Mutating a nanobody against maestro heat-like repeat-containing protein family member 2B

The target was maestro heat-like repeat-containing protein family member 2B from Galliformes.

Target sequence, possibly a single domain: MISLLSHAAEGNFQPVLDTLTIFASRLCKGRHARRSARKKMELNSARAQATRSALMLAHGRLALRASKEQLLARLEGDIVGNILLLYSCSCRDLQNKLALVQSITDLSSAFQAVGDSGRFKPSLKGKLLEILMDLLKEYYLGTPVSPVPLHVVLALEQLR

Starting nanobody, numbered sequentially along the chain: EVQLVESGGGLVQAGGSLRLFCAASGFEVHLYQMAWLRQAPGKRREWVADIFFNGLIDYADSVKDRFTISRDNAKNTVSLQMNSLKPEDTAIYFCARRSILDDPDDLATGSPYTYWGQGTQVTVSS

Backbone model:
């Protein structure tokens, strides 16, 4: 389903983004409420986390196929907003961290492909850099070897 | 410099209404997840409502259908309309900018990565 939505994006940007937005909202709705432990476990299940990472990646892939006009109209509020919503309600395991970083990388690539005038607004760029730097800091306290720091560094270089 | 300033608190009778305001500077509110939290005397700070980066809104069960969070991106403010107030709503109310990396369930305990305002007192008398 998510892979099919990504492949359908070339002629159907708006319906695909609207569908991805609905899925993101459903996966994150009620996450903040301290309901039952059972509800919290459902929201943090391995299936839910895998779906969140796939949805983040799908937003990045959608951006890669978008026109300049579509990117400029929908990037800040919808594409970036949905990616950050999905990550914010995830368990932040390895898969979700890599999905976040790859999505940011894909967004940067999409703007480079449609021209330099379409680059991130300074305030949004600052936000994304802050997120990447915070992720990198998690790995300076003697943690086990991880692929996350390398991918973060590559994304930081591309956003420069 | 990141700064959050709450206002609009005060004393109100049970059943009444108040509107809280949070003026933000040093960042754009629409680019961050913004939240209201509250702390009653002798209790832990608890999450009340937030508005996500993409505009999605969520509420604690205890305030759902009585409180409304909103933002005004042009004025760079976040508001909390509080209706049908109860004595148990008495607390100091804080506006916060959440870090994207904070666990949503841990927002009430605070995070070193989250910016907070000074708070505004709301007192609901019976």
């Amino acid at each position: 389903m998510i892979s099919l939505l990504s492949h359908a994006a070339e002629g159907n940007f708006q319906p695909v983004l609207d569908t991805l937005t609905i899925f993101a909202s459903r996966l994150c709705k009620g996450r903040h409420a301290r309901r039952s432990a059972r509800k919290k476990m459902e929201l943090n299940s391995a299936r839910a986390q895998a779906t969140r990472s796939a949805l983040m990646l799908a937003h990045g892939r959608l951006a890669l196929r978008a026109s300049k006009e579509q990117l400029l109209a929908r990037l800040e509020g919808d594409i970036v907003g949905n990616i950050l919503l999905l990550y914010s309600c995830s368990c932040r395991d390895l898969q979700n961290k890599l999905a976040l970083v790859q999505s940011i990388t894909d967004l940067s690539s999409a703007f480079q492909a449609v021209g330099d005038s379409g680059r991130f607004k300074p305030s949004l760029k600052g936000k994304l850099l802050e997120i990447l730097m915070d992720l990198l800091k998690e790995y300076y306290l003697g943690t086990p070897v991880s692929p996350v720091p390398l991918h973060v560094v590559l994304a930081l270089e591309q956003l420069r | 410099e990141v700064q959050l300033v709450e206002s609009g608190g005060g004393l109100v009778q049970a059943g009444g209404s108040l509107r809280l305001f949070c003026a933000a500077s040093g960042f754009e509110v629409h680019l961050y997840q913004m939240a209201w939290l509250r702390q009653a005397p002798g209790k832990r700070r608890e999450w009340v409502a937030d508005i996500f980066f993409n505009g999605l809104i969520d509420y604690a069960d205890s305030v759902k259908d009585r409180f409304t969070i909103s933002r005004d991106n042009a004025k760079n403010t976040v508001s909390l309309q509080m209706n049908s107030l109860k004595p148990e709503d008495t607390a100091i109310y804080f506006c916060a900018r959440r870090s994207i990396l904070d666990d949503p369930d841990d927002l009430a305990t605070g995070s070193p990565y989250t910016y907070w305002g000074q708070g505004t007192q709301v007192t609901v008398s019976s």

All structures and binding outcomes here were computed rather than measured.

1. Carrying Q33Y in CDR1 and S99I in CDR3, the nanobody was predicted to bind more weakly than the starting template. I99 gained packing against target E130 and I131, while Y33 only grazed target R31 and H32. Binder H30 and D102 lost their hydrogen bonds to target E76 and R92, which may have outweighed that gain.

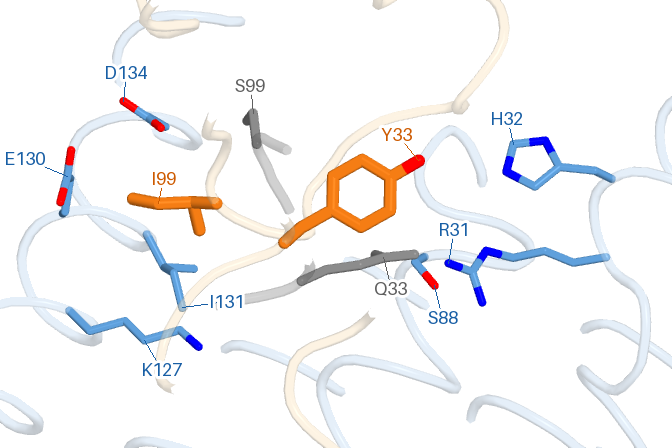
Q33Y and S99I near target R31, H32, E130 and I131, with old side chains gray, new ones orange and target residues blue. Only one of the repeated predictions is pictured each time, with dashes for its possible hydrogen bonds; a bond that most other predictions lack is treated as absent in the text.

2. The modelled grip of the L31A/D58P variant loosened sharply. In the template, L31 in CDR1 lay against target E76, S123 and L124, and D58 in CDR2 against target H32. The variant could not be placed reliably, so lost leucine bulk and backbone strain from proline are only possible explanations.

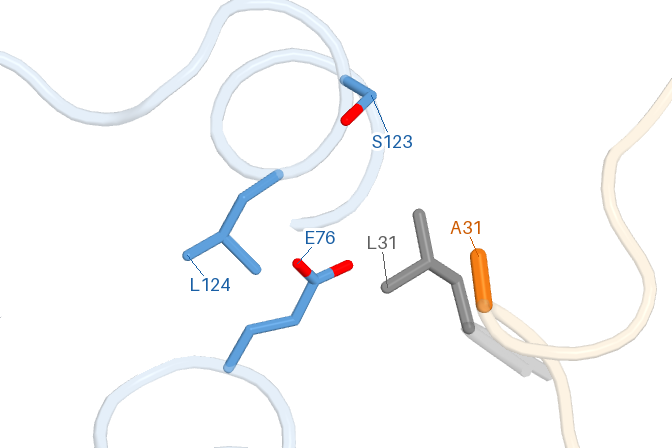
L31A beside target E76, S123 and L124.

3. Next came F53V and N54H in CDR2, giving a looser predicted binder. F53 had covered target V80, G81 and L84, whereas valine reached only G81. H54 leaned on target L85 and lost asparagine's hydrogen bond to target N82. Either loss could have weakened the hold on this helix.

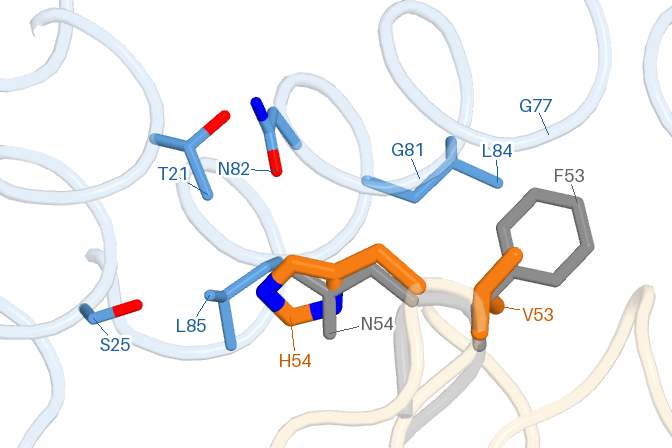
F53V and N54H facing target G81, N82, L84 and L85.

4. With L31V and D50E, the computed interaction was undermined. Valine shortened the side chain that had reached target E76, S123 and L124, and glutamate lengthened one that had hydrogen-bonded to target H32 from CDR2. No dependable binding geometry emerged to show which mattered.

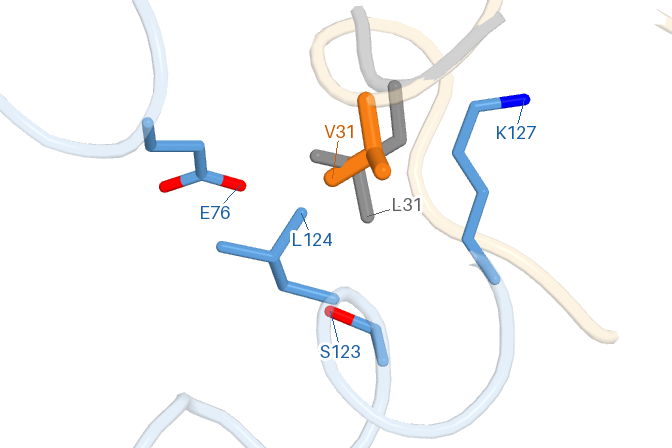
L31V near target E76, S123 and L124.

5. Carrying R98H and D106F in CDR3, the nanobody was expected to bind more weakly than the template. Neither position touched the target consistently, before or after. Binder I100 gained packing on target Y87 and binder D105 lost it on target K40, but the contacts offered no clear explanation.

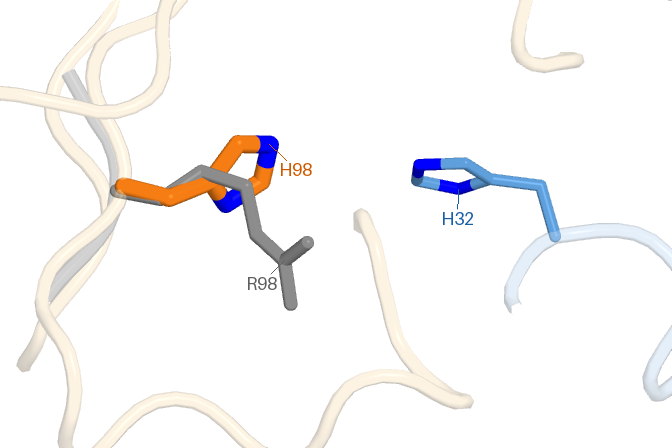
R98H shown with target H32.

6. The predicted grip of the D105E/D106G variant loosened. D105 had formed a salt bridge with target K40, while D106 had no regular partner. Glutamate kept the charge, but its extra length or glycine's flexibility may have unsettled CDR3. The modelled complex was too uncertain to tell.

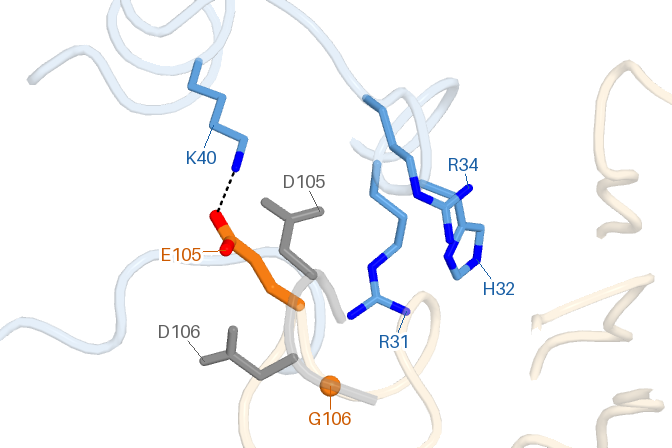
D105E and D106G with target R34 and K40.

7. The next pair, L101W and D102E in CDR3, was predicted to bind about as tightly as the template, which stayed unchanged. Tryptophan kept leucine's packing on target Y87, D134 and L135, added I131, and traded a backbone hydrogen bond to target R92 for a hydrogen bond to D134. E102 kept its own backbone bond to R92. Gains and losses apparently balanced.

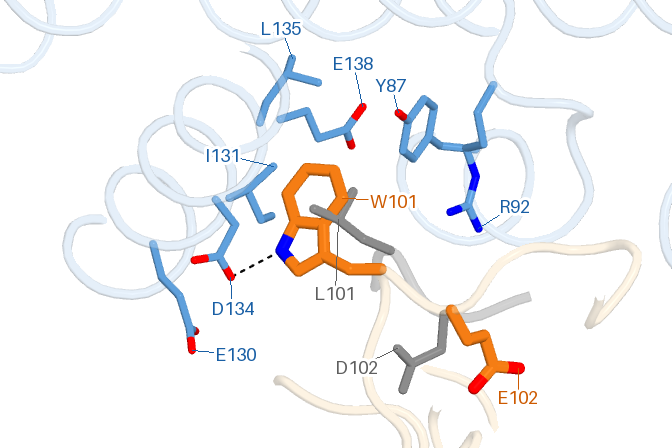
L101W and D102E among target Y87, R92, I131, D134 and L135.

8. With L101M and L107F in CDR3, the modelled interaction was reinforced, and this variant became the template. Methionine preserved leucine's contacts, while F107 settled against target H32, where L107 had made no lasting contact. An aromatic ring suits packing against histidine and plausibly helped, though neither mutation was tested alone.

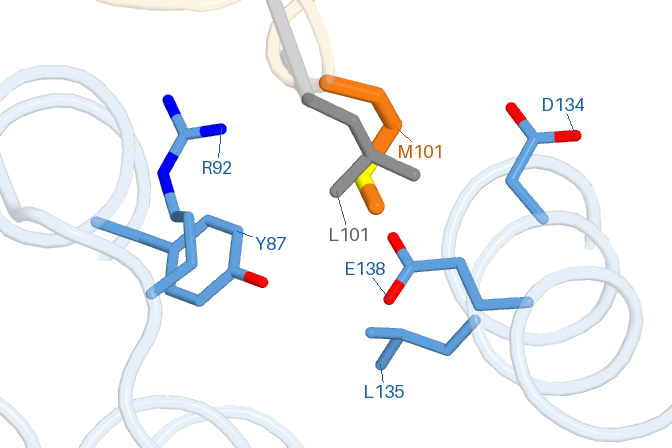
L101M beside target Y87, D134 and L135.

9. Carrying N54R and F107S, the nanobody was a weaker predicted binder than the new template. R54 kept the hydrogen bond to target N82 and added a salt bridge to target D78, but serine gave up the ring's contact with target H32. Binder D50, F52 and F53 also shed packing, which the new ion pair evidently could not offset.

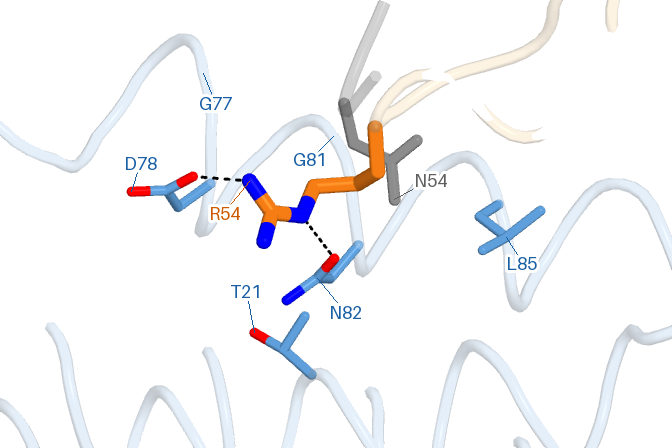
N54R near target D78, G81 and N82.

10. The computed grip of the Q33E/I100V variant tightened, making it the template. Q33 had only brushed the target loop, whereas E33 formed a salt bridge with its R31 and a hydrogen bond to its H32. V100 in CDR3 retained isoleucine's contacts with target L84, Y87, S88, I131 and R92. The added charge pairing looked the likelier contributor, although the mutations came together.

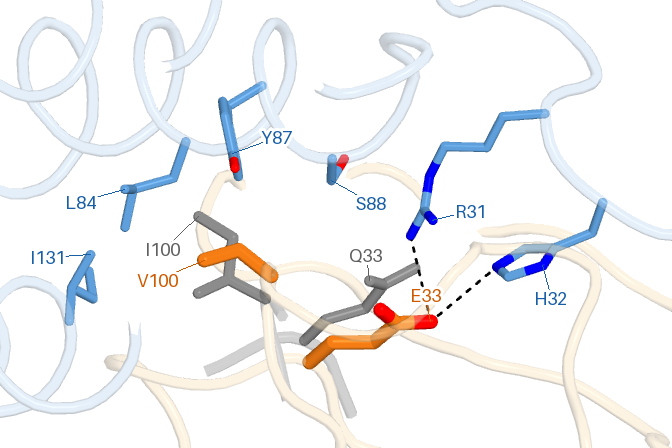
Q33E and I100V with target R31, H32, L84, Y87, S88 and I131.

11. Y59D and M101D followed, and the result was a looser predicted binder. Position 59 in CDR2 had no consistent target contact either way. M101 had rested on target D134, L135 and E138, so aspartate put a negative charge beside two acids. Repulsion probably outweighed a regained backbone hydrogen bond to target R92.

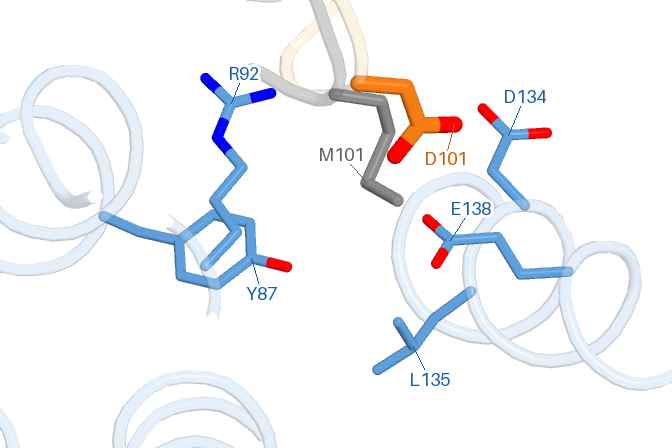
M101D near target R92, D134 and E138.

12. With Y32P and D50S, the predicted interaction was undermined. Y32 in CDR1 had lain along target K127 and hydrogen-bonded to E130, while D50 had a salt bridge to target R31 and a hydrogen bond to H32. Both replacements made only glancing contact, seemingly removing two polar anchors at once.

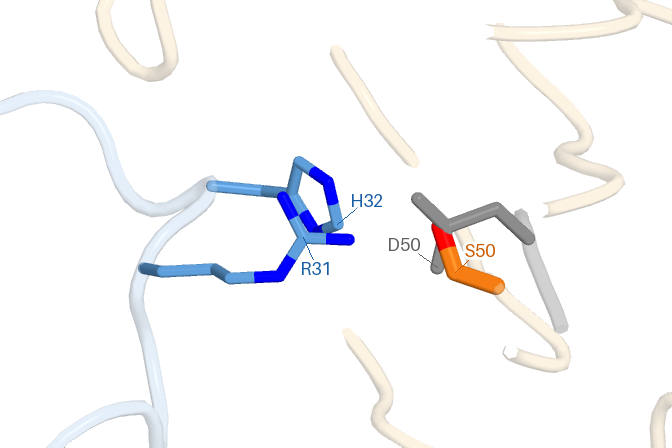
D50S beside target R31 and H32.

13. Carrying Y32L and M101K, the nanobody was predicted to bind far more weakly than the template. K101 paired with target D134, but L32 hardly reached target K127 and had no hydroxyl to offer E130. The nanobody also shifted, and its R97 lost a salt bridge to target E130, suggesting disruption beyond the mutated sites.

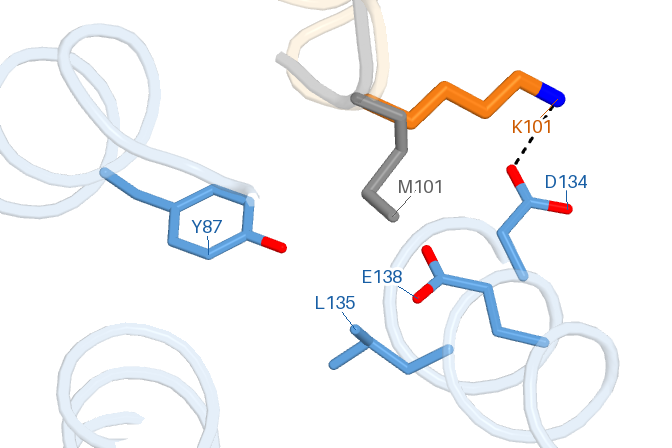
M101K facing target D134, L135 and E138.

14. The modelled grip of the Y32F/Y113W variant loosened. W113 in CDR3 sat against target D134, as tyrosine had. F32 lost the hydrogen bond to target E130 and most contact with K127. That hinted that the Y32 hydroxyl helped seat its ring, though the bulkier tryptophan may also have cost something.

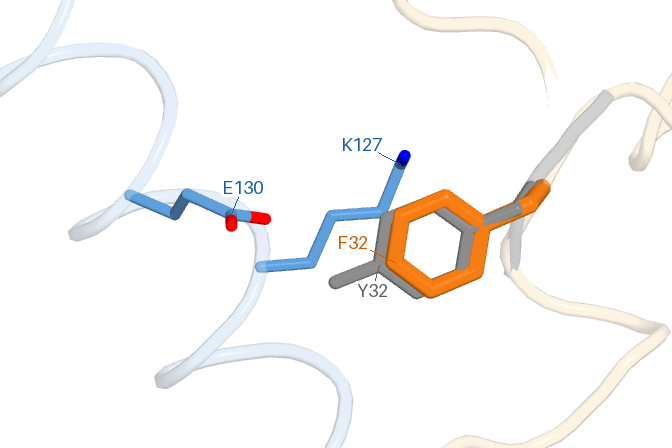
Y32F with target K127 and E130.

15. F53I and M101V gave a binder predicted to be about as tight as the template, which was retained. I53 lost target V80 but held G81 and, unlike the earlier valine, L84. V101 exchanged methionine's packing for a backbone hydrogen bond to target R92. A new salt bridge from binder E28 to target K121 may have helped compensate.

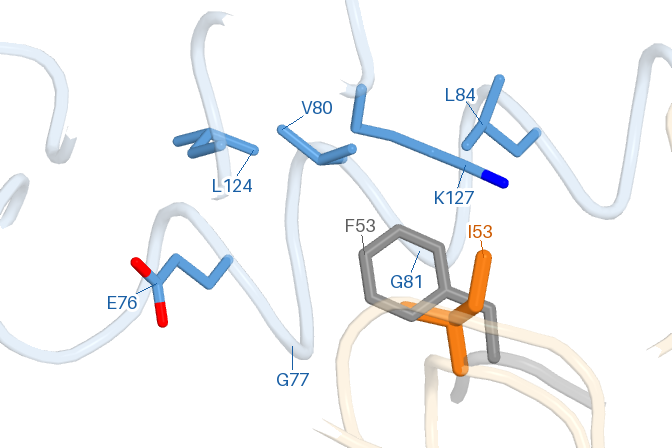
F53I near target V80, G81 and L84.

16. With L31M and Y32R, the computed interaction was severely undermined. M31 lost leucine's contact with target S123 and its backbone hydrogen bond to K127. R32 formed a salt bridge with target E130 but sat close to the positive K127, a likely source of repulsion. Binder V100 also lost much of its packing.

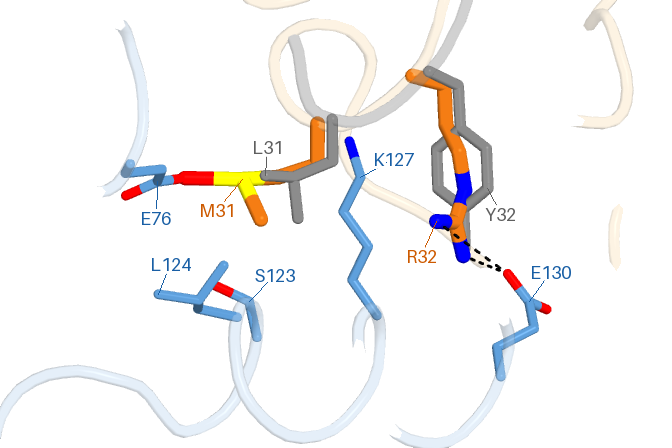
L31M and Y32R with target E76, S123, K127 and E130.

17. Carrying E28R and E33Y in CDR1, the nanobody was expected to bind far more weakly than the template. Arginine removed an acid from beside target E76, yet found no stable partner and lost the hydrogen bond to target S123. Y33 still engaged target H32 but could not supply the salt bridge to R31.

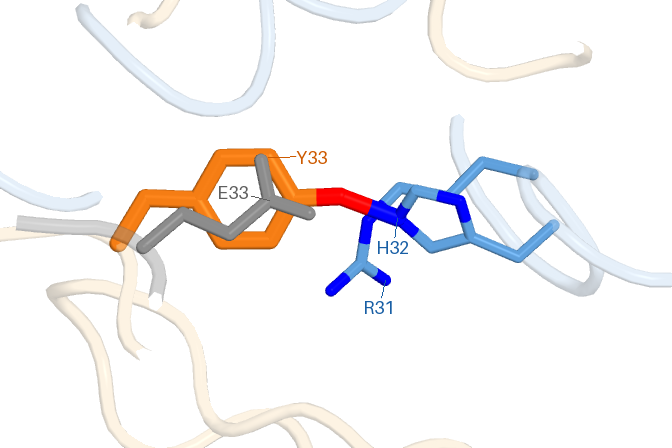
E33Y beside target R31 and H32.

18. The predicted grip of the E33Y/P104H variant loosened greatly. Y33 hydrogen-bonded to target R31 and H32, apparently a poor substitute for charge pairing. H104 in CDR3 lost proline's backbone hydrogen bond to target H32, and binder V100 lost contacts with target L84 and R92, so the cost may have been shared.

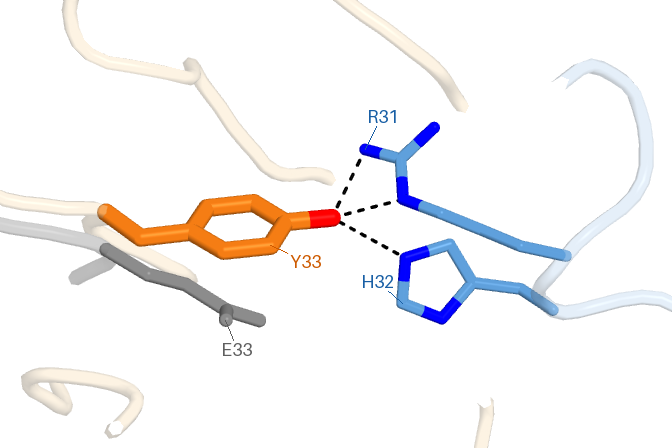
E33Y shown with target R31 and H32.

The best design was variant 10, carrying Q33E, I100V, L101M and L107F. It was predicted to bind far better than the starting nanobody, with moderate confidence in the modelled interface.

Final sequence: EVQLVESGGGLVQAGGSLRLFCAASGFEVHLYEMAWLRQAPGKRREWVADIFFNGLIDYADSVKDRFTISRDNAKNTVSLQMNSLKPEDTAIYFCARRSVMDDPDDFATGSPYTYWGQGTQVTVSS

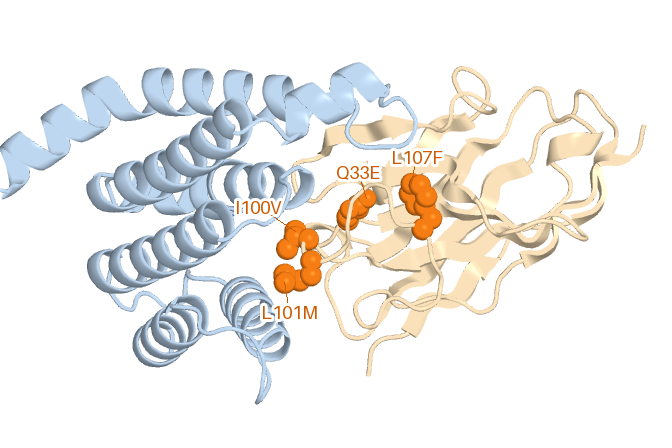
The final complex, with the target pale blue, the binder pale orange and side chains that differ from the start as orange spheres.

For the target's R31/H32 loop, the predictions favor acids at binder positions 33 and 50 and an aromatic ring at 107. Along the target helix from V80 to S88, they favor hydrophobic cover from binder F52, F53 and V100, with isoleucine tolerated at 53 in one pairing. Around target L124, K127 and E130, they favor keeping binder L31, Y32 with its hydroxyl, and R97. Binder position 101 appeared to accept hydrophobic side chains of several sizes.

The predictions argue against either charge at binder position 101, tyrosine at 33, and replacing L31 or Y32, although every mutation had a partner and these preferences remain inferences. They also discourage adding a salt bridge at the expense of established packing and hydrogen bonds.